# A nanobody against an echinozoan LAMTOR4

A phenylalanine stands out on this site, an aromatic ring in a loop crowded with charged side chains, near a helix bearing arginine and lysine. It belongs to late endosomal/lysosomal adaptor and MAPK and MTOR activator 4 (LAMTOR4) from Echinozoa.

Target sequence: MSVPPHNLENVPDQLGYLVLNQEGAVLSSAGDLENDERTARILLNMVRLACKVRISEDKLDFFKRLSVIFDSFLYVATISNHRIYISKRKLMPKDPVQA

Starting nanobody: QVQLQESGGGLVQPGGSLRLSCAASGSILDILNSGWYRQTPGNQRELVATITFVPDADYADSLKGRFTISRENAENTVYLQMNSLKPEDTAIYYCKYIISFYDDPPEEYWGQGTQVTVSS

Backbone model:
């Protein structure tokens, strides 16, 4: 599998990105996240926890997009094609609650 | 058109072992979360084990230590290894997948079930 199967460089206001394999190894990194193994482990653990979320004991739910929002930036994580994609994006200062 | 094919069930003596397989066929992007469930006549289907995308396994408390769930991503297959089987493990076992596709949101799929019988 090629490392960038996803067009991360065309994401608007992107400060950095990570591509992880399904076992959590870093395949590619750029920008603010380039070669930052500590942050990659933290973000992986966040994704691992989100994968375990179940509303009902008998229902297997799964997120479409995971967003963690800070004052001036956010992380967005998605899963596609056996990979975990994490983008760090600049957050425009507007309303306090934005989906 | 996604179909789940369960296999590996059958008749086994108490204390024996079986390995169930659940393979997904069709045009899919990823198997996200998966699980095994079992059901006896007259009872509700109960959770046996789950495994997530970044694979973390979890088990029903009463089955911990005897059953192991695993996944083989290259083959779109999830396994349930069942050891030290007891007559009370007799049930129809179903696999369940959450599957993603390129153009559609993830969907839930169930297998048809495979019978496990632990004879006395």
């Amino acid at each position: 599998m090629s490392v960038p199967p996803h067009n991360l460089e065309n994401v608007p206001d992107q400060l950095g990105y990570l591509v992880l394999n399904q076992e959590g190894a870093v395949l590619s990194s750029a920008g603010d996240l380039e070669n930052d193994e500590r942050t990659a482990r933290i973000l992986l653990n966040m994704v691992r926890l989100a994968c375990k979320v179940r509303i009902s004991e008998d229902k297997l739910d799964f997120f479409k997009r995971l967003s963690v929002i800070f004052d001036s930036f956010l992380y967005v994580a998605t899963i596609s094609n056996h990979r975990i994609y994490i983008s760090k994006r600049k957050l425009m200062p507007k309303d306090p609650v934005q989906a | 058109q996604v179909q789940l094919q369960e296999s590996g069930g059958g008749l086994v003596q108490p204390g024996g072992s079986l390995r169930l397989s659940c393979a997904a066929s069709g045009s899919i992007l990823d198997i996200l979360n998966s699980g095994w469930y079992r059901q006896t006549p007259g009872n509700q289907r109960e959770l046996v084990a789950t495994i997530t995308f970044v694979p973390d396994a979890d088990y029903a408390d009463s089955l911990k230590g005897r059953f192991t769930i695993s996944r083989e991503n290259a083959e779109n297959t999830v396994y349930l290894q069942m050891n030290s089987l007891k007559p009370e493990d007799t049930a129809i076992y179903y696999c369940k997948y959450i599957i993603s596709f390129y153009d559609d949101p993830p969907e839930e799929y169930w297998g048809q079930g495979t019978q496990v019988t632990v004879s006395s």

Nothing here is measured: the structures are predicted, and each effect rests on a computed assessment of the interface. Numbering is sequential along each chain and follows no antibody scheme. Each round is compared with the working design, the best so far.

## Round 1: L to H at position 29

The binder's L29, in CDR1, rests against the target's N81. The model says this edit leaves the interface about as strong as before. Histidine keeps that contact and hydrogen-bonds to the target's S80 and N81 backbone, but such bonds may do little more than replace bonds to water. The edit is not kept.

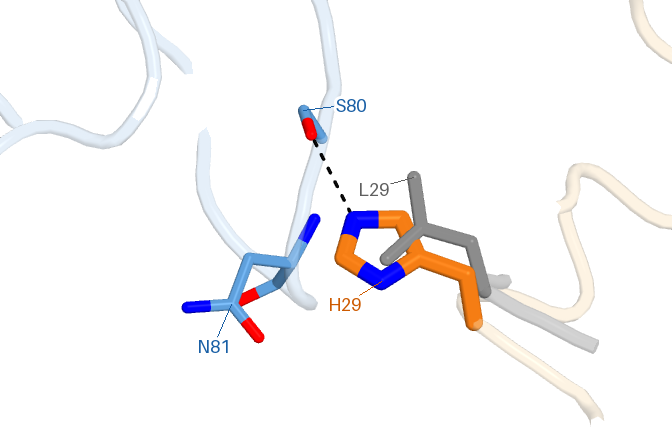
L to H at position 29 beside target S80 and N81, with the old side chain gray, the new one orange and target residues blue. Throughout, dashed lines are the polar contacts of just the one model drawn; the discussion ignores those that don't recur across predictions.

## Round 2: L to F at position 29, F to I at 53, Y to A at 102

Binder L29 touches N81, while Y102 in CDR3 has no steady partner. F53, in CDR2, nestles among the target's Q22, I79, H82 and I84, its backbone hydrogen-bonded to Q22. Under these edits, predicted affinity falls sharply. The model cannot place the binder reliably. Losing the ring at 53 is a plausible cause, though the edits cannot be separated.

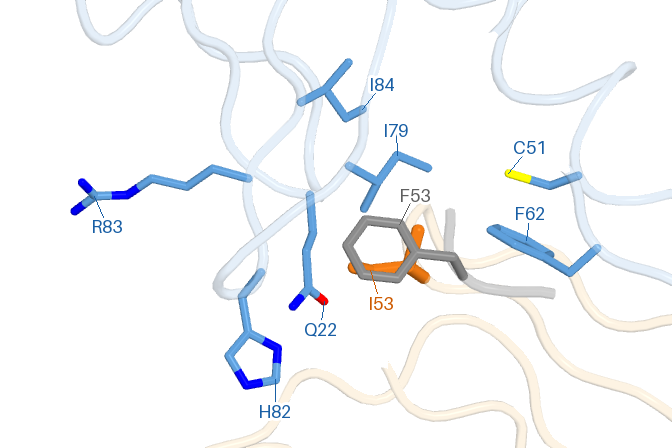
F to I at position 53, with target Q22, I79, H82 and I84.

## Round 3: D to F at position 30, D to E at 58

The binder's D30 lies against the target's N81 and hydrogen-bonds to the backbone of N81 and H82; binder D58 has no lasting contact. The outcome is a large predicted loss of binding. No dependable pose emerges, but I suspect position 30, since a phenyl ring cannot replace those hydrogen bonds.

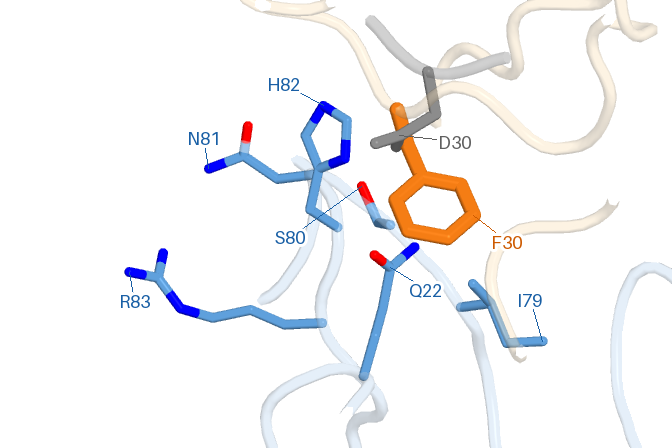
D to F at position 30, with target S80, N81 and H82.

## Round 4: D to V at position 30, D to L at 56

Binder D30 holds the N81 and H82 backbone, and D56 forms a salt bridge with the target's R48 while leaning on its K52. So edited, the binder is expected to bind far less strongly. Its placement is uncertain. Both edits put hydrocarbon where a carboxylate had polar partners, so either could be responsible.

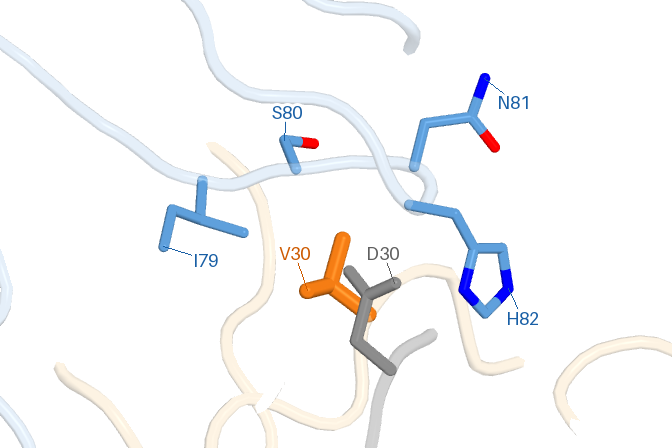
D to V at position 30, with target I79, S80, N81 and H82.

## Round 5: G to T at position 35, Y to P at 102

Neither binder residue touches the target consistently. The model says the interface is essentially as strong as before. The replacements find no partners either, which probably explains the tolerance, although binder D56 gains a salt bridge with target K52. The starting sequence remains the working design.

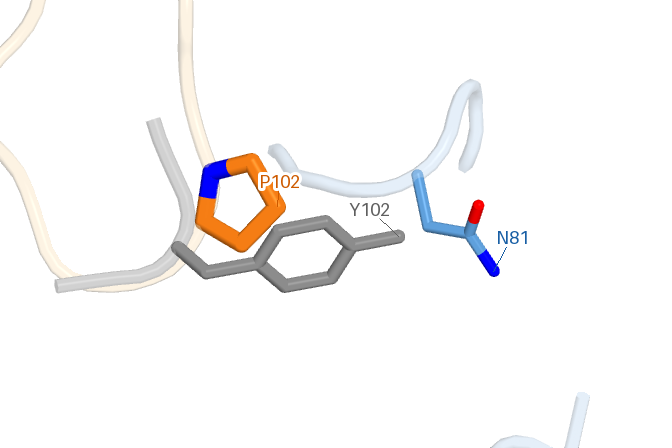
Y to P at position 102, with target N81.

## Round 6: L to W at position 32, N to T at 33, G to F at 35

Binder L32 and N33 both meet the target's loop phenylalanine, F62, and N33 hydrogen-bonds to the backbone of target C51. G35 makes no steady contact. Under these edits, computed affinity drops steeply. The binder has no trustworthy position; two large rings may simply crowd CDR1.

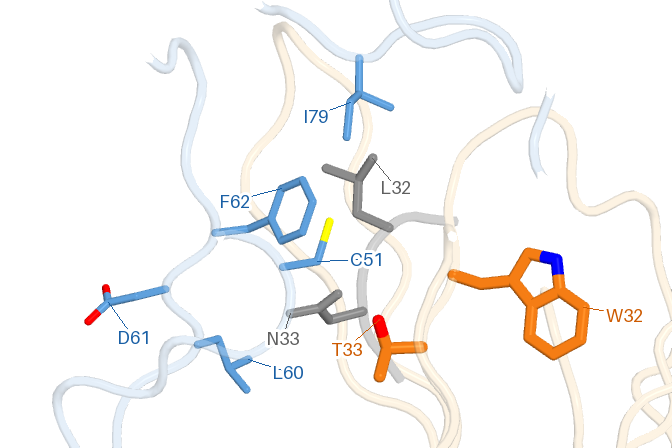
N to T at position 33 and L to W at 32, with target C51, D61 and F62.

## Round 7: D to R at position 30, L to A at 32

Binder D30 grips the N81 and H82 backbone, and L32 lies against F62. The predicted outcome is a severe loss of binding. With no settled pose to inspect, I can only infer: arginine is poorly suited to accepting backbone hydrogen bonds, and alanine offers F62 much less surface.

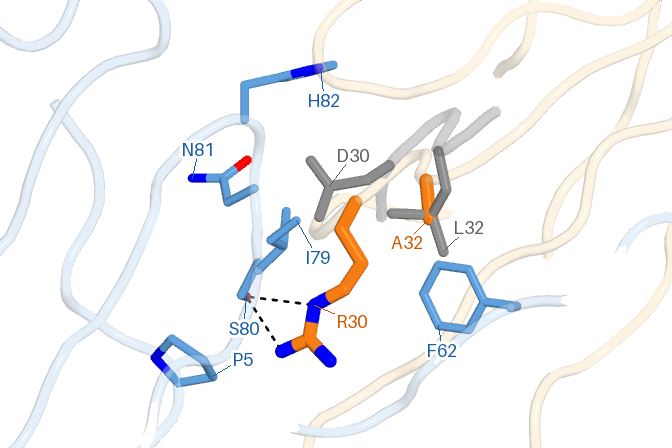
D to R at position 30 and L to A at 32, with target F62, N81 and H82.

## Round 8: L to R at position 29, P to Y at 106

Binder L29 touches N81, and P106, in CDR3, has no stable hold on the target. With these edits, the binder is predicted to bind more strongly. R29 keeps the N81 contact, while Y106 spreads over the target's F62, F63 and K64 and hydrogen-bonds to the F63 backbone. Tyrosine's broad ring and hydroxyl look well suited to this loop, though this round cannot divide the credit. Both edits enter the working design.

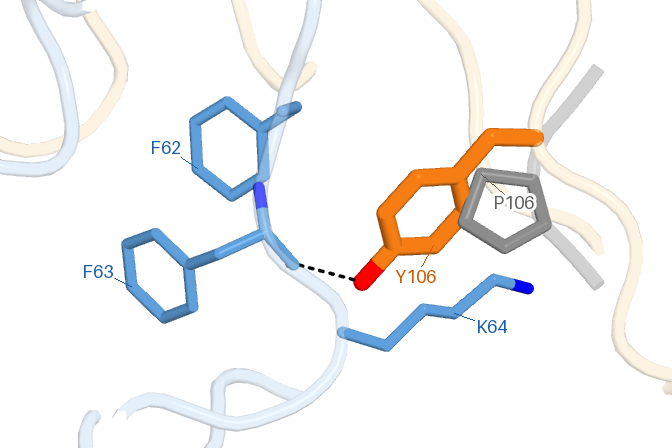
P to Y at position 106, with target F62, F63 and K64.

## Round 9: T to E at position 52, I to T at 98

Binder T52 sits against the target's helix at C51 and K52, and I98 against its L60. The model says these edits greatly weaken the interface. E52 forms a salt bridge with target R54 but leaves C51, T98 loses L60, and binder N33 lets go of C51 and F62. The new charge pair apparently cannot make up for the lost close fit.

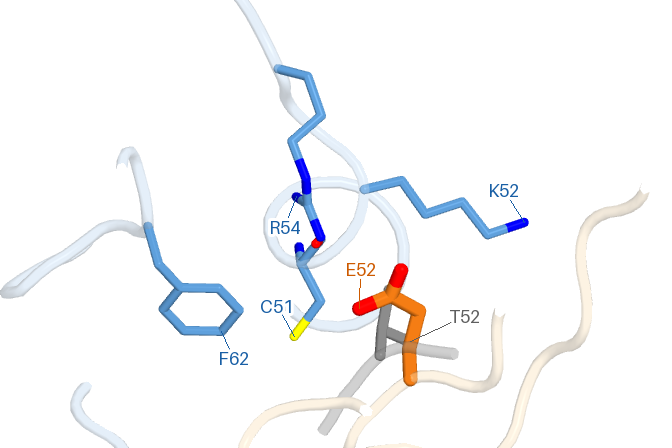
T to E at position 52, with target C51, K52 and R54.

## Round 10: P to A at position 55, D to Y at 56, Y to I at 106

Binder P55 grazes the target's Q22, D56 pairs with R48, and Y106 covers F62 through K64. Under these edits, modelled affinity moves far downward. A55 has no steady contact, Y56 touches target K52 but loses the salt bridge, and I106 retains only K64. Loosening the helix and the loop together probably accounts for the drop.

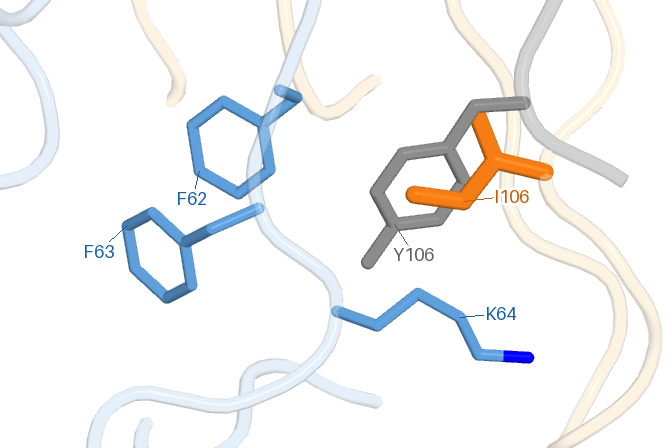
Y to I at position 106, with target F62, F63 and K64.

## Round 11: D to T at position 30, V to Q at 54, Y to F at 106

Binder D30 meets S80 and N81 and bonds to the neighboring backbone, V54 contacts the target's L44, R48 and I84, and Y106 lies along the F62 loop. The outcome is a large computed loss of binding. The pose shifts. T30 keeps the backbone bonds, but Q54 abandons the largely hydrophobic patch for C51, and F106, lacking a hydroxyl, loses the bond to F63. Any of the three edits may contribute.

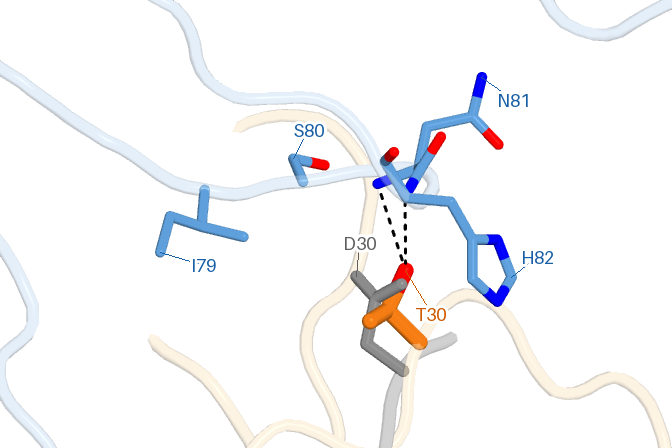
D to T at position 30, with target S80, N81 and H82.

## Round 12: Y to P at position 106

This edit restores the original residue in place of the binder tyrosine that covers F62, F63 and K64. The reverted binder is expected to bind less strongly. Proline only brushes K64, and a new bond from binder K96 to the backbone of target D58 does not compensate. Because R29 is unchanged, this isolates a contribution from Y106, which stays.

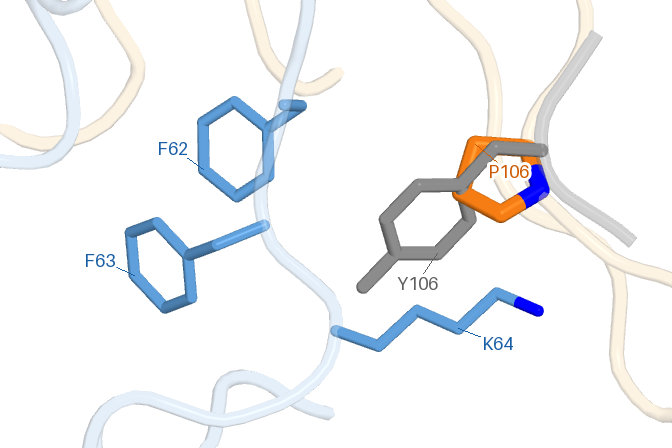
Y to P at position 106, with target F62, F63 and K64.

## Round 13: E to L at position 108

Binder E108, in CDR3, scarcely reaches the target's L60. The model says this edit strengthens the interface. Leucine settles against the target's D58, K59 and L60, and the binder's framework Y37 gains a hydrogen bond to E57. The likely reason is that leucine covers nonpolar surface while removing a negative charge near the acidic E57 and D58. L108 joins the working design.

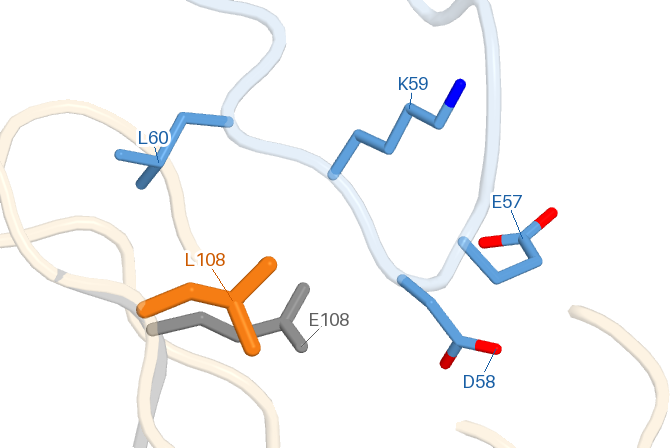
E to L at position 108, with target E57, D58, K59 and L60.

## Round 14: D to S at position 30, F to T at 53, L to M at 108

Binder D30 bonds to N81 and H82, F53 occupies its niche from Q22 to I84, and L108 covers the target's D58 through L60. Under these edits, predicted affinity plunges. The model finds no convincing arrangement. Shrinking both 30 and 53 may undo the hold around H82, but the blame cannot be assigned.

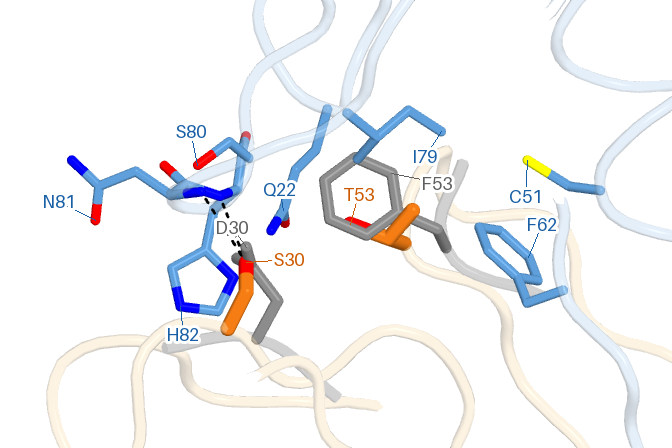
F to T at position 53 and D to S at 30, with target Q22, I79, N81 and H82.

## Round 15: F to W at position 53, Y to L at 102, L to N at 108

Binder F53 lies among Q22, I79, H82, R83 and I84, Y102 skims N81, and L108 rests on the L60 stretch. The predicted outcome is a heavy loss of binding. W53 keeps the same partners, but the pose shifts, L102 and N108 have no steady contacts, and Y37 releases E57. Losing the leucine at 108 probably hurts, and the larger ring may also displace the binder.

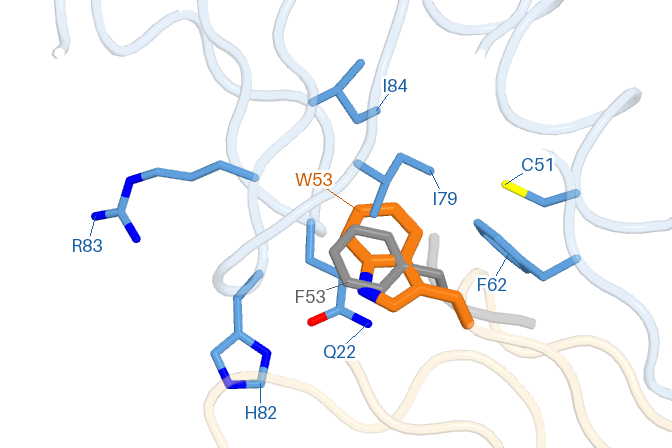
F to W at position 53, with target Q22, I79, H82, R83 and I84.

## Round 16: D to I at position 30, T to K at 52, V to L at 54

Binder D30 holds N81 and H82, T52 touches the target's C51 and K52, and V54 meets L44, R48 and I84. With these edits, the binder is predicted to bind much less strongly. No reliable complex results. Isoleucine cannot make the side-chain hydrogen bonds at 30, and a lysine at 52 would face an already positive surface; both are plausible costs.

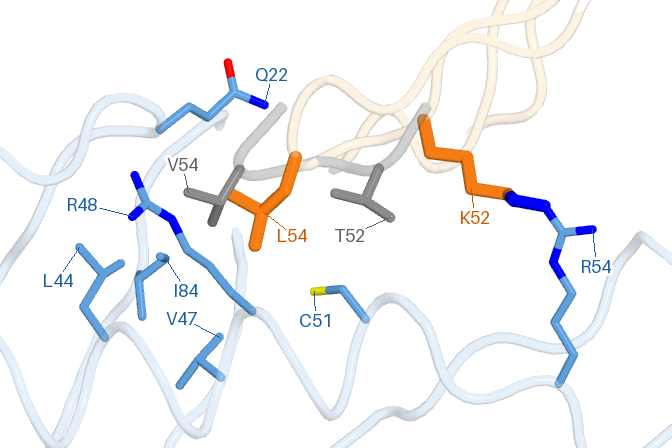
V to L at position 54 and T to K at 52, with target L44, R48, C51 and R54.

## Round 17: N to D at position 33, T to S at 52, P to S at 105

Binder N33 bonds to the C51 backbone and touches F62, T52 meets the target's C51 and K52, and P105 grazes K64. The model says these edits strengthen the interface. D33 trades the old contacts for a salt bridge with target R54, S52 keeps C51, and S105 still only skims K64. Binder T50 now reaches R54 too, and binder D58 pairs with target K52. Better charge matching seems to outweigh a few lost contacts, though no edit is tested alone. All three are carried forward.

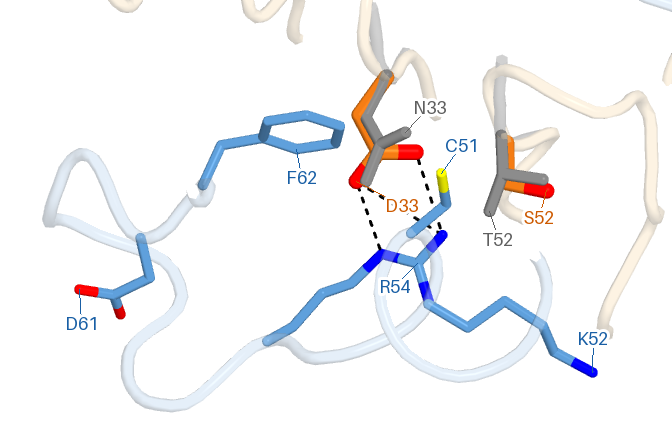
T to S at position 52 and N to D at 33, with target C51, K52, R54 and F62.

## Round 18: F to P at position 53, Y to E at 102, Y to R at 106

Binder F53 contacts Q22, I79, H82 and I84, Y102 brushes N81, and Y106 lies on L60, F62 and K64 while bonding to F63. Under these edits, computed affinity falls a long way. P53 keeps the backbone bond to Q22 but leaves the niche for C51 and F62, and E102 finds no partner. R106 bonds to the loop backbone but no longer stacks against F62. Giving up both rings at 53 and 106 is the likeliest explanation.

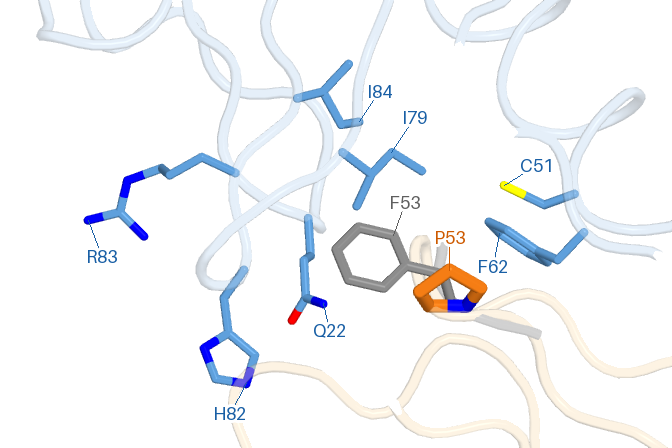
F to P at position 53, with target Q22, C51, F62, I79, H82 and I84.

## The resulting design

The best design comes from round 17 and carries the new binder residues R29, D33, S52, S105, Y106 and L108. Its interface is modelled with confidence, and it is predicted to bind far better than the start.

Final sequence: QVQLQESGGGLVQPGGSLRLSCAASGSIRDILDSGWYRQTPGNQRELVATISFVPDADYADSLKGRFTISRENAENTVYLQMNSLKPEDTAIYYCKYIISFYDDSYELYWGQGTQVTVSS

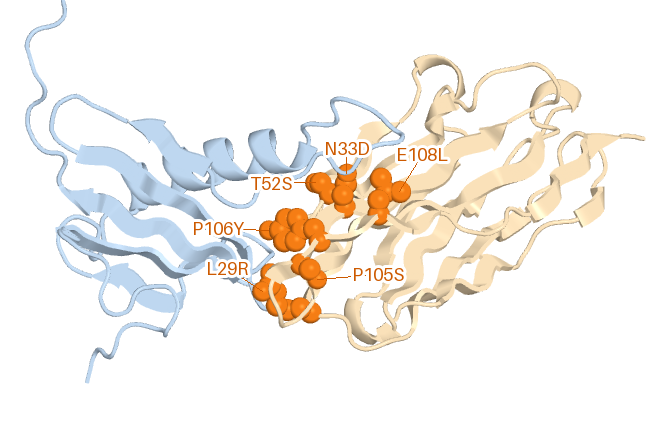
The final complex, with the target pale blue, the binder pale orange and side chains that differ from the start as orange spheres.

## What this target wants

The predictions favor hydrophobic cover for the target's loop from K59 to K64: a tyrosine at binder position 106 that also bonds to the F63 backbone, and a leucine at 108. These have the clearest support, since each is tested by a single edit. Binder L32 and I98 complete that surface.

They also favor acidic partners for the target's basic patch, with binder D33 facing R54, D56 facing R48, and D58 facing K52. Small residues at binder positions 52 and 54 appear to suit the helix. Beside the target's H82, the preferred residues are aspartate at 30 and phenylalanine at 53. Every design that changes either fares much worse in the model, though always with other edits present.

Binder positions 29 and 102 look more forgiving. On these predictions, avoid crowding CDR1 with large rings, putting long charged side chains at 52, or trading a snug hydrophobic contact for a polar residue.